Side-chain swaps in a nanobody against coproporphyrinogen III oxidase

Target, Fusobacterium coproporphyrinogen III oxidase (possibly a single domain): MLIHCFKILGEKNEIYIEDNIILYIRETLKWIDTYNDEKLLQLNKGINYYGITYLDAKGIIHLKKILLGWKKLFQKAPSYFRLTGLFCFNINKREKIPYLKQELLSQLDSLINLCETAIKQNKIIYHGGI

Starting nanobody, numbered sequentially along the chain: QVQLVESGGGLVQPGGSLRLSCAASGSISRINARGWYRQAPGKQRELVAHISSNGYTYYADSVKGRFTISRDNAKNTVYLQMNSLKPEDTAVYYCNERPGSAVPLDPAYASKYGSWGQGTQVTVSS

Backbone model:
Amino acid sequence: MLIHCFKILGEKNEIYIEDNIILYIRETLKWIDTYNDEKLLQLNKGINYYGITYLDAKGIIHLKKILLGWKKLFQKAPSYFRLTGLFCFNINKREKIPYLKQELLSQLDSLINLCETAIKQNKIIYHGGI
Amino acid sequence: QVQLVESGGGLVQPGGSLRLSCAASGSISRINARGWYRQAPGKQRELVAHISSNGYTYYADSVKGRFTISRDNAKNTVYLQMNSLKPEDTAVYYCNERPGSAVPLDPAYASKYGSWGQGTQVTVSS
């Protein structure tokens, strides 16, 4: 199982988000202006799925707003539900991933809290893809 | 990979209790889930209980209120406390470890992404 790592640049504490959650919301993440490099010189859009992404203050504020929107929608889900995952060529359909709502909300909250901390400290968020 | 060693099975009378243990070792993902499945003769393996690394639990309706799953992260061990045992609880009990937090009722997902223990027999009989 693949996971995405997020941290405030210069800090050791990392938080993790399951790949299936990132994939589900991925299209909305493409709305965010991001950077490919630590010095914030190479502009990009969204996260680098297979690589490293850096978010400045504007990007972090945008990410937080997107995550709060998703949190609000997922709060309406049943306590146990399925997310649509990646297309599986061997069975010619998309994998359905069963989650507890509380678990999914907990992972979203960890990233929202990281965004809040980074905004307060005026720091950069690092994202490590799979 | 992940190695799983189960213990605690046995023969008990209806209404009795057992506590199963499953110790894990090897390369355990930072986000992982542990589960107990059971398989009675001639039946499909079914999810009994699940616990995530964040402590969120799920129980099959047939065991809810009677069974409790717990974990000791320091020992990489998960437990299943089984109370008020019934003859229909008779089965081989398998522990499962998998990366991520999915709660697969279908054992195919648990097999595809996870590791199984050897199984421990629980027999509930007069």

Nothing was tested at the bench, and all structures and changes in binding are computed predictions.

Mutant 1. When Val103Tyr and Leu105Ile were put into the binder, predicted affinity for the target fell sharply. In the parent sequence, CDR3 residue Val103 lay against the target's Tyr80 and Leu100, and its backbone hydrogen-bonded to the target's Tyr80 and Pro98. The binder's Leu105 also rested on Tyr80. The mutant could not be placed reliably. A bulky ring at 103 may have displaced the backbone, although the swaps could not be judged separately.

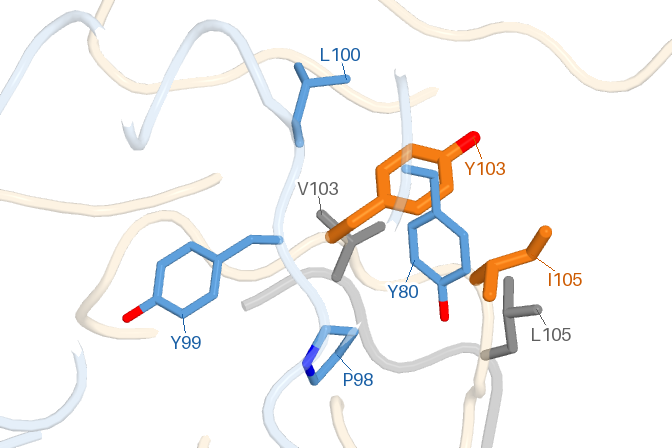
Val103Tyr and Leu105Ile with target Tyr80, Pro98, Tyr99 and Leu100; old side chains are gray, new ones orange and target residues blue. Each close-up shows one of several predicted models, with close polar atoms joined by dashes; the text goes by what most predictions agree on, which may be fewer bonds.

Mutant 2. For Val103Ile, predicted binding to the target was lower. Isoleucine kept the contacts with target Tyr80 and Leu100 and the main-chain bond to Pro98, but lost the backbone hydrogen bond to Tyr80. Elsewhere, the binder's Tyr58 left target Leu100, and its Tyr113 let go of target Glu95. Isoleucine is only a methylene larger than valine, which suggested a site with little spare room.

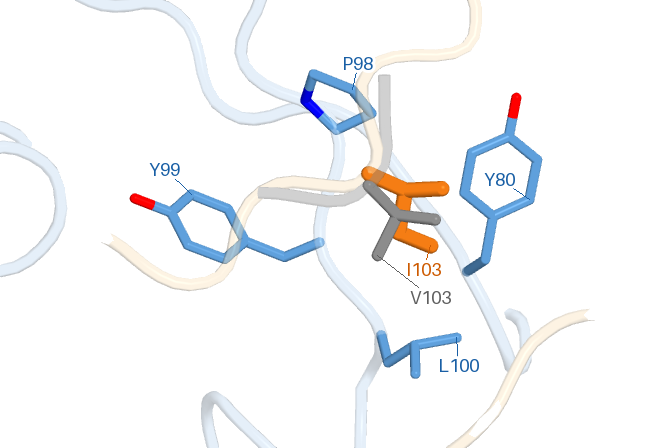
Val103Ile with target Tyr80, Pro98, Tyr99 and Leu100.

Mutant 3. The modelled grip of the Leu105Met variant on the target tightened. Methionine lay against target Tyr80 just as leucine had, so no new contact accounted for the gain. Its flexible, unbranched chain and polarizable sulfur may simply have suited the aromatic ring better. This mutant became the parent sequence.

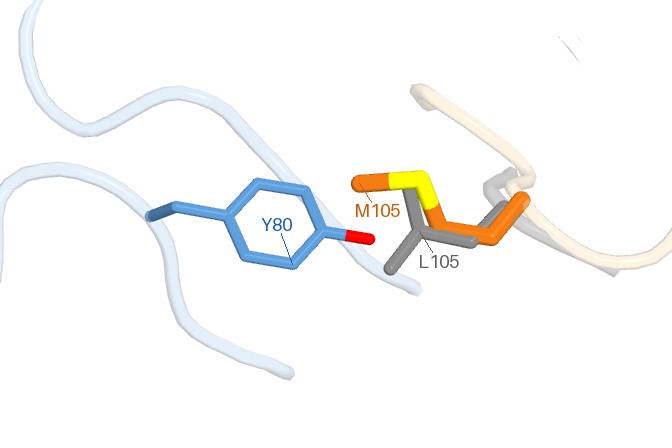
Leu105Met with target Tyr80.

Mutant 4. With Arg30Ile and Tyr109Asn, the complex was expected to form far less readily. In CDR1, Arg30 had leaned on the target's Ile3 and Tyr16 and hydrogen-bonded to the latter, a bond that an isoleucine side chain cannot make. In CDR3, Tyr109 had only grazed the target's Met1, Glu95 and Ile97. No dependable binding geometry emerged, and either swap could have been responsible.

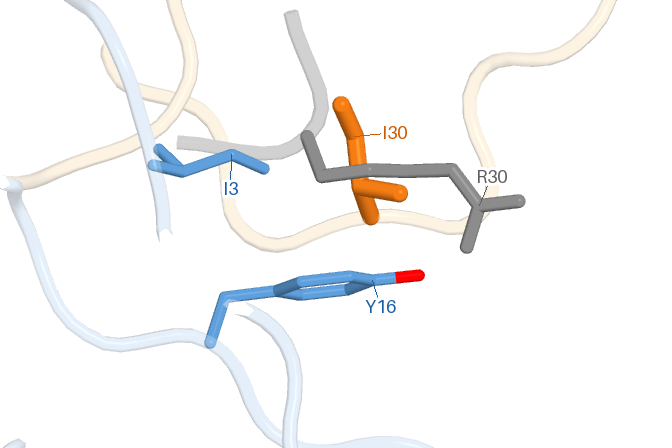
Arg30Ile with target Ile3 and Tyr16.

Mutant 5. On Arg30His with Val103Asn, the prediction was that binding went down steeply. Histidine lacks the reach of the arginine that had met target Ile3 and Tyr16. Asparagine put a polar amide where valine had nestled against target Tyr80 and Leu100. Either change might have cost the binder its footing, and its position on the target was left uncertain.

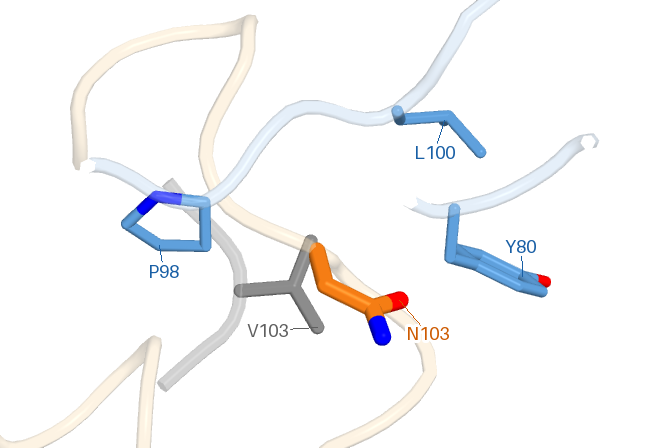
Val103Asn with target Tyr80, Pro98 and Leu100.

Mutant 6. Owing to Arg30Asn, the modelled complex weakened greatly. This swap alone left the binder without a credible placement. Asparagine can form hydrogen bonds, but it is much shorter than arginine and uncharged. Position 30 probably needed a long chain to cover target Ile3 and Tyr16 while also offering Tyr16 a polar tip, a combination that isoleucine and histidine lacked as well.

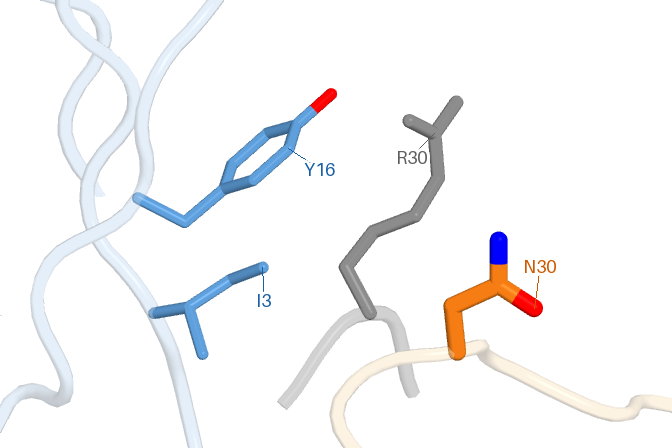
Arg30Asn, overlaid on the parent's pose, with target Ile3 and Tyr16.

Mutant 7. Putting Thr57Leu and Ala102Ser into the binder made its predicted affinity drop steeply. Thr57 in CDR2 had scarcely brushed target Leu100, while Ala102 in CDR3 sat against target Pro98. Serine added a hydroxyl at that nonpolar contact, and leucine added bulk to CDR2. The mutant had no trustworthy fit, and such modest contacts did not fully explain so large a loss.

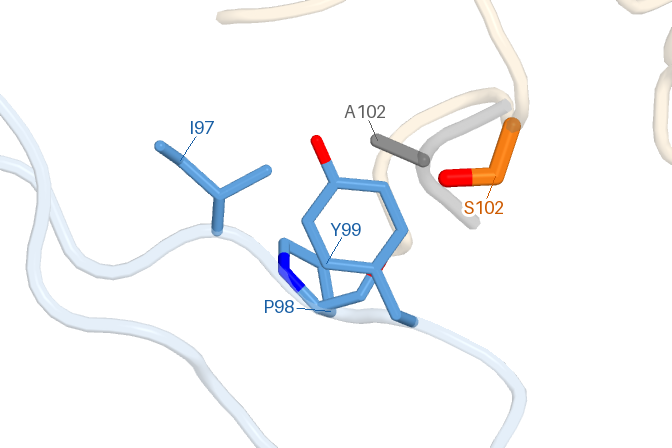
Ala102Ser, overlaid on the parent's pose, with target Ile97, Pro98 and Tyr99.

Mutant 8. For Tyr56Leu with Lys112Arg, computed binding was higher. In CDR2, Leu56 stayed against Gln102 and Glu103 of a target helix but lost the tyrosine's contact with Ser106. In CDR3, Arg112 preserved the salt bridge to target Glu95 and also reached target Ile91, while the binder's Tyr109 settled onto target Glu95 and Pro98. Arginine's longer side chain and broad, flat end could explain the added contact with Ile91, though neither swap was tested alone. Both were carried into the parent sequence.

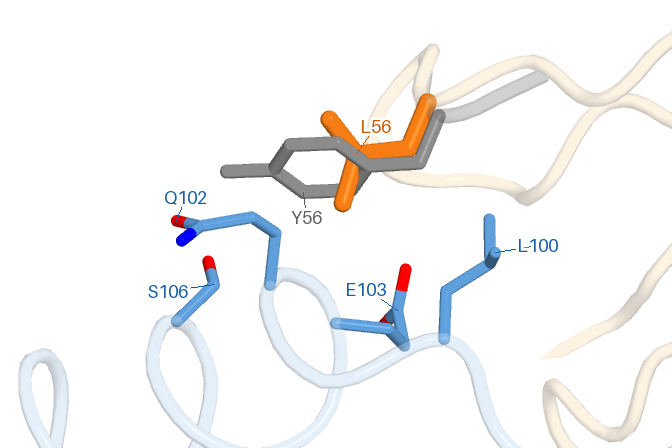
Tyr56Leu with target Leu100, Gln102, Glu103 and Ser106.

Mutant 9. The predicted hold of the Ser101Asp variant loosened drastically. Ser101 in CDR3 had hydrogen-bonded to target Glu18 through both backbone and side chain, and had touched target Glu103. Aspartate replaced the hydroxyl donor with a larger, negatively charged group between these glutamates. Crowding and repulsion were both plausible reasons why no convincing complex was found.

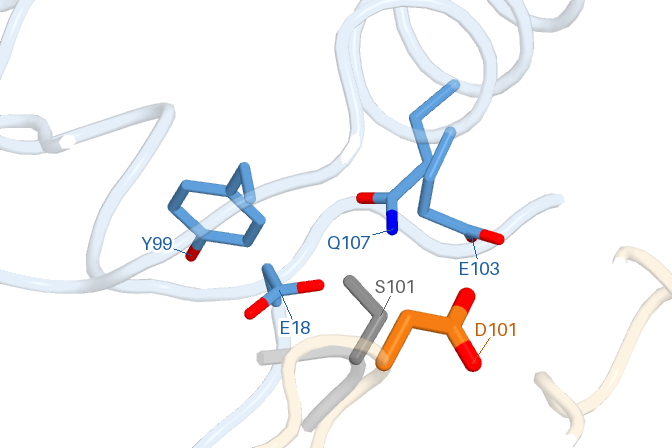
Ser101Asp, overlaid on the parent's pose, with target Glu18, Tyr99, Glu103 and Gln107.

Mutant 10. Once the binder underwent Leu56Pro and Tyr109Thr, its complex was predicted to form much less readily. Leu56 had rested on target Gln102 and Glu103, and Tyr109 by now covered target Glu95, Ile97 and Pro98. Proline restricts the backbone and may have distorted CDR2, while threonine offers far less surface than tyrosine. The docking became uncertain, and the share of each swap remained unknown.

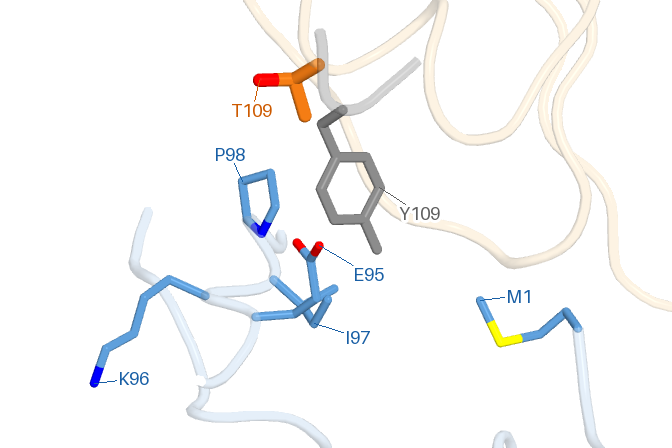
Tyr109Thr with target Met1, Glu95, Lys96, Ile97 and Pro98.

Mutant 11. With Met105Glu and Arg112Lys, predicted binding went down. Glu105 still touched target Tyr80, but brought a charge to a contact that had been nonpolar. Lys112 kept the salt bridge to target Glu95 and lost target Ile91. The binder's Ala102 and Tyr109 both left target Pro98, while Ala102 picked up target Tyr99 and the binder's Tyr58 met target Tyr80. The result fitted a preference for methionine at 105, arginine at 112, or both.

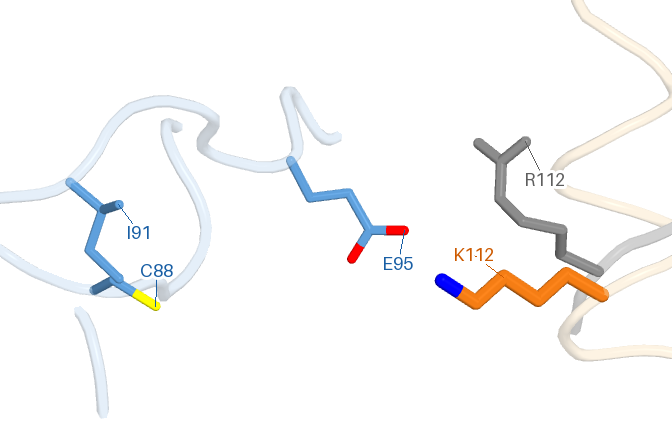
Arg112Lys with target Cys88, Ile91 and Glu95.

Mutant 12. Owing to Asn54Asp and Tyr58Phe, both in CDR2, the computed complex became far weaker. Asn54 had hydrogen-bonded to target Glu103, and Tyr58 had lain against target Leu100. Phenylalanine kept the ring, whereas aspartate exchanged an amide donor for a negative charge facing a glutamate. The mutant found no secure orientation. Chemistry pointed to Asn54Asp, but this pairing alone could not establish that.

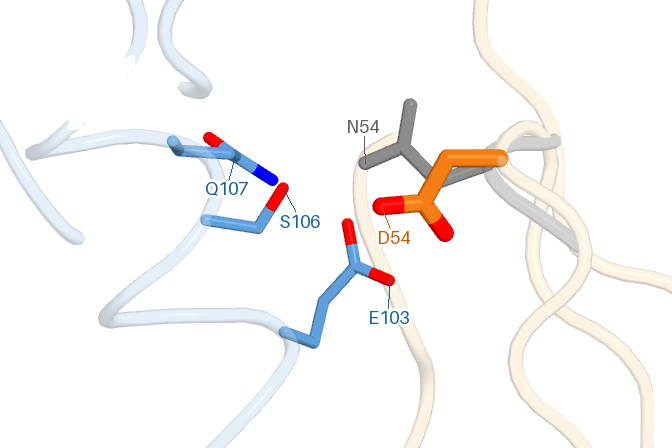
Asn54Asp, overlaid on the parent's pose, with target Glu103, Ser106 and Gln107.

Mutant 13. When Ser101Tyr and Ala102Met went into the binder, modelled affinity plunged. The small serine had been bonded to target Glu18 beside target Glu103, and the alanine had fitted against target Pro98. Both replacements were much bulkier, and either may have pushed this stretch of CDR3 off the surface. The resulting arrangement was too uncertain to yield new contacts.

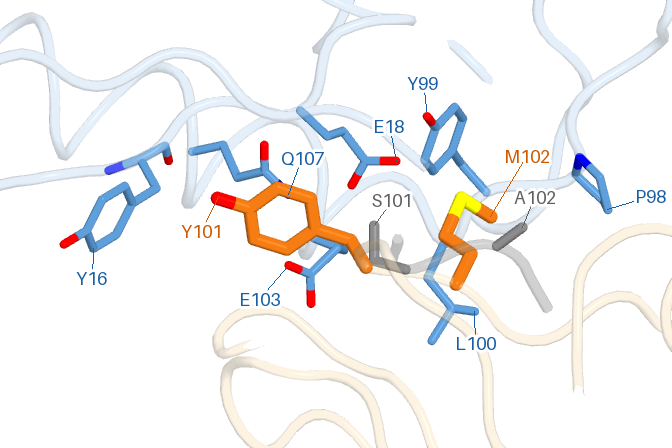
Ser101Tyr and Ala102Met, overlaid on the parent's pose, with target residues including Glu18, Pro98, Tyr99 and Glu103.

Mutant 14. For Leu56Phe with Tyr58Phe, expected binding was higher. Phe56 kept target Gln102 and Glu103 and recovered the contact with target Ser106, presumably because a ring spans more of the helix than leucine does. Phe58 rested on target Leu100 as tyrosine had, so its hydroxyl appeared dispensable, which strengthened the case against Asn54Asp in mutant 12. The gain could not be assigned to either swap alone, and both entered the parent sequence.

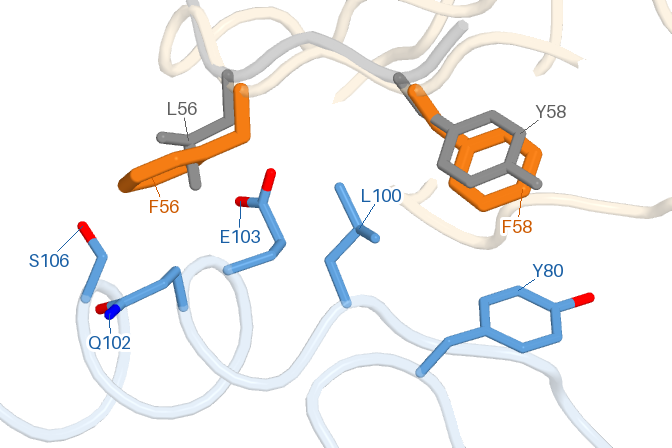
Leu56Phe and Tyr58Phe with target Tyr80, Leu100, Gln102, Glu103 and Ser106.

Mutant 15. The predicted grip of the Ser101Arg variant slackened severely. A positive charge might have seemed a good match for target Glu18 and Glu103, serine's partners, yet the mutant could not be positioned with confidence. Acidic, aromatic and basic replacements had now all fared badly, the aromatic one alongside another swap. The simplest inference was that the site required serine's small size and closely placed hydroxyl.

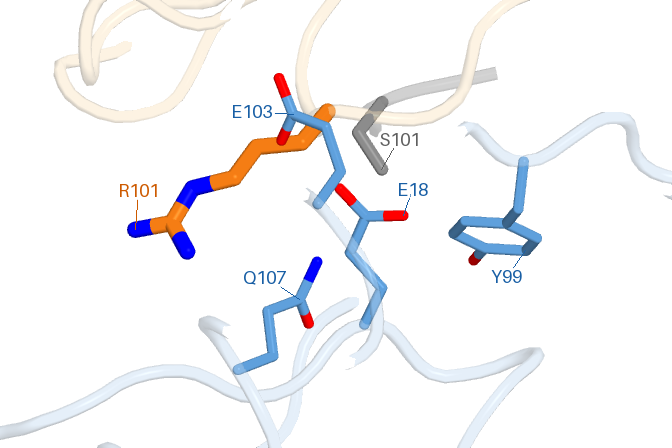
Ser101Arg with target Glu18, Tyr99, Glu103 and Gln107.

The best design overall was mutant 14, which differed from the start by Tyr56Phe, Tyr58Phe, Leu105Met and Lys112Arg. Its predicted binding was far better than the starting nanobody's, and its interface was modelled with confidence.

Final sequence: QVQLVESGGGLVQPGGSLRLSCAASGSISRINARGWYRQAPGKQRELVAHISSNGFTFYADSVKGRFTISRDNAKNTVYLQMNSLKPEDTAVYYCNERPGSAVPMDPAYASRYGSWGQGTQVTVSS

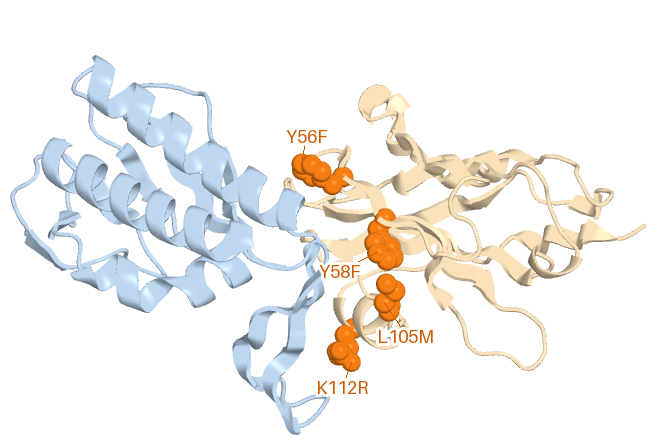
The whole final complex, with the target pale blue, the binder pale orange and side chains that differ from the start as orange spheres.

For this target, the predictions favored a closely fitted CDR3: serine at binder position 101 bonding to target Glu18, alanine at 102 against target Pro98, valine at 103 against target Tyr80 and Leu100 with its backbone bonds intact, and methionine at 105 on Tyr80. In CDR1, they favored the long Arg30 over target Ile3 and Tyr16, beside the binder's unaltered Ile31.

Around target Glu103, the favored design kept the neutral hydrogen-bonding side chains Ser52 and Asn54, with aromatic rings at binder positions 56 and 58 covering the target helix and Leu100. Target Glu95 was met by the binder's Arg112, which also reached target Ile91, and by its Tyr109 and Tyr113.

The clearest things to avoid, on the predictions from single swaps, were shortening Arg30, putting a larger, charged residue at 101, and enlarging Val103 even slightly. Paired swaps gave weaker warnings against acids at 54 or 105, proline at 56, replacing Ala102 and shrinking Tyr109.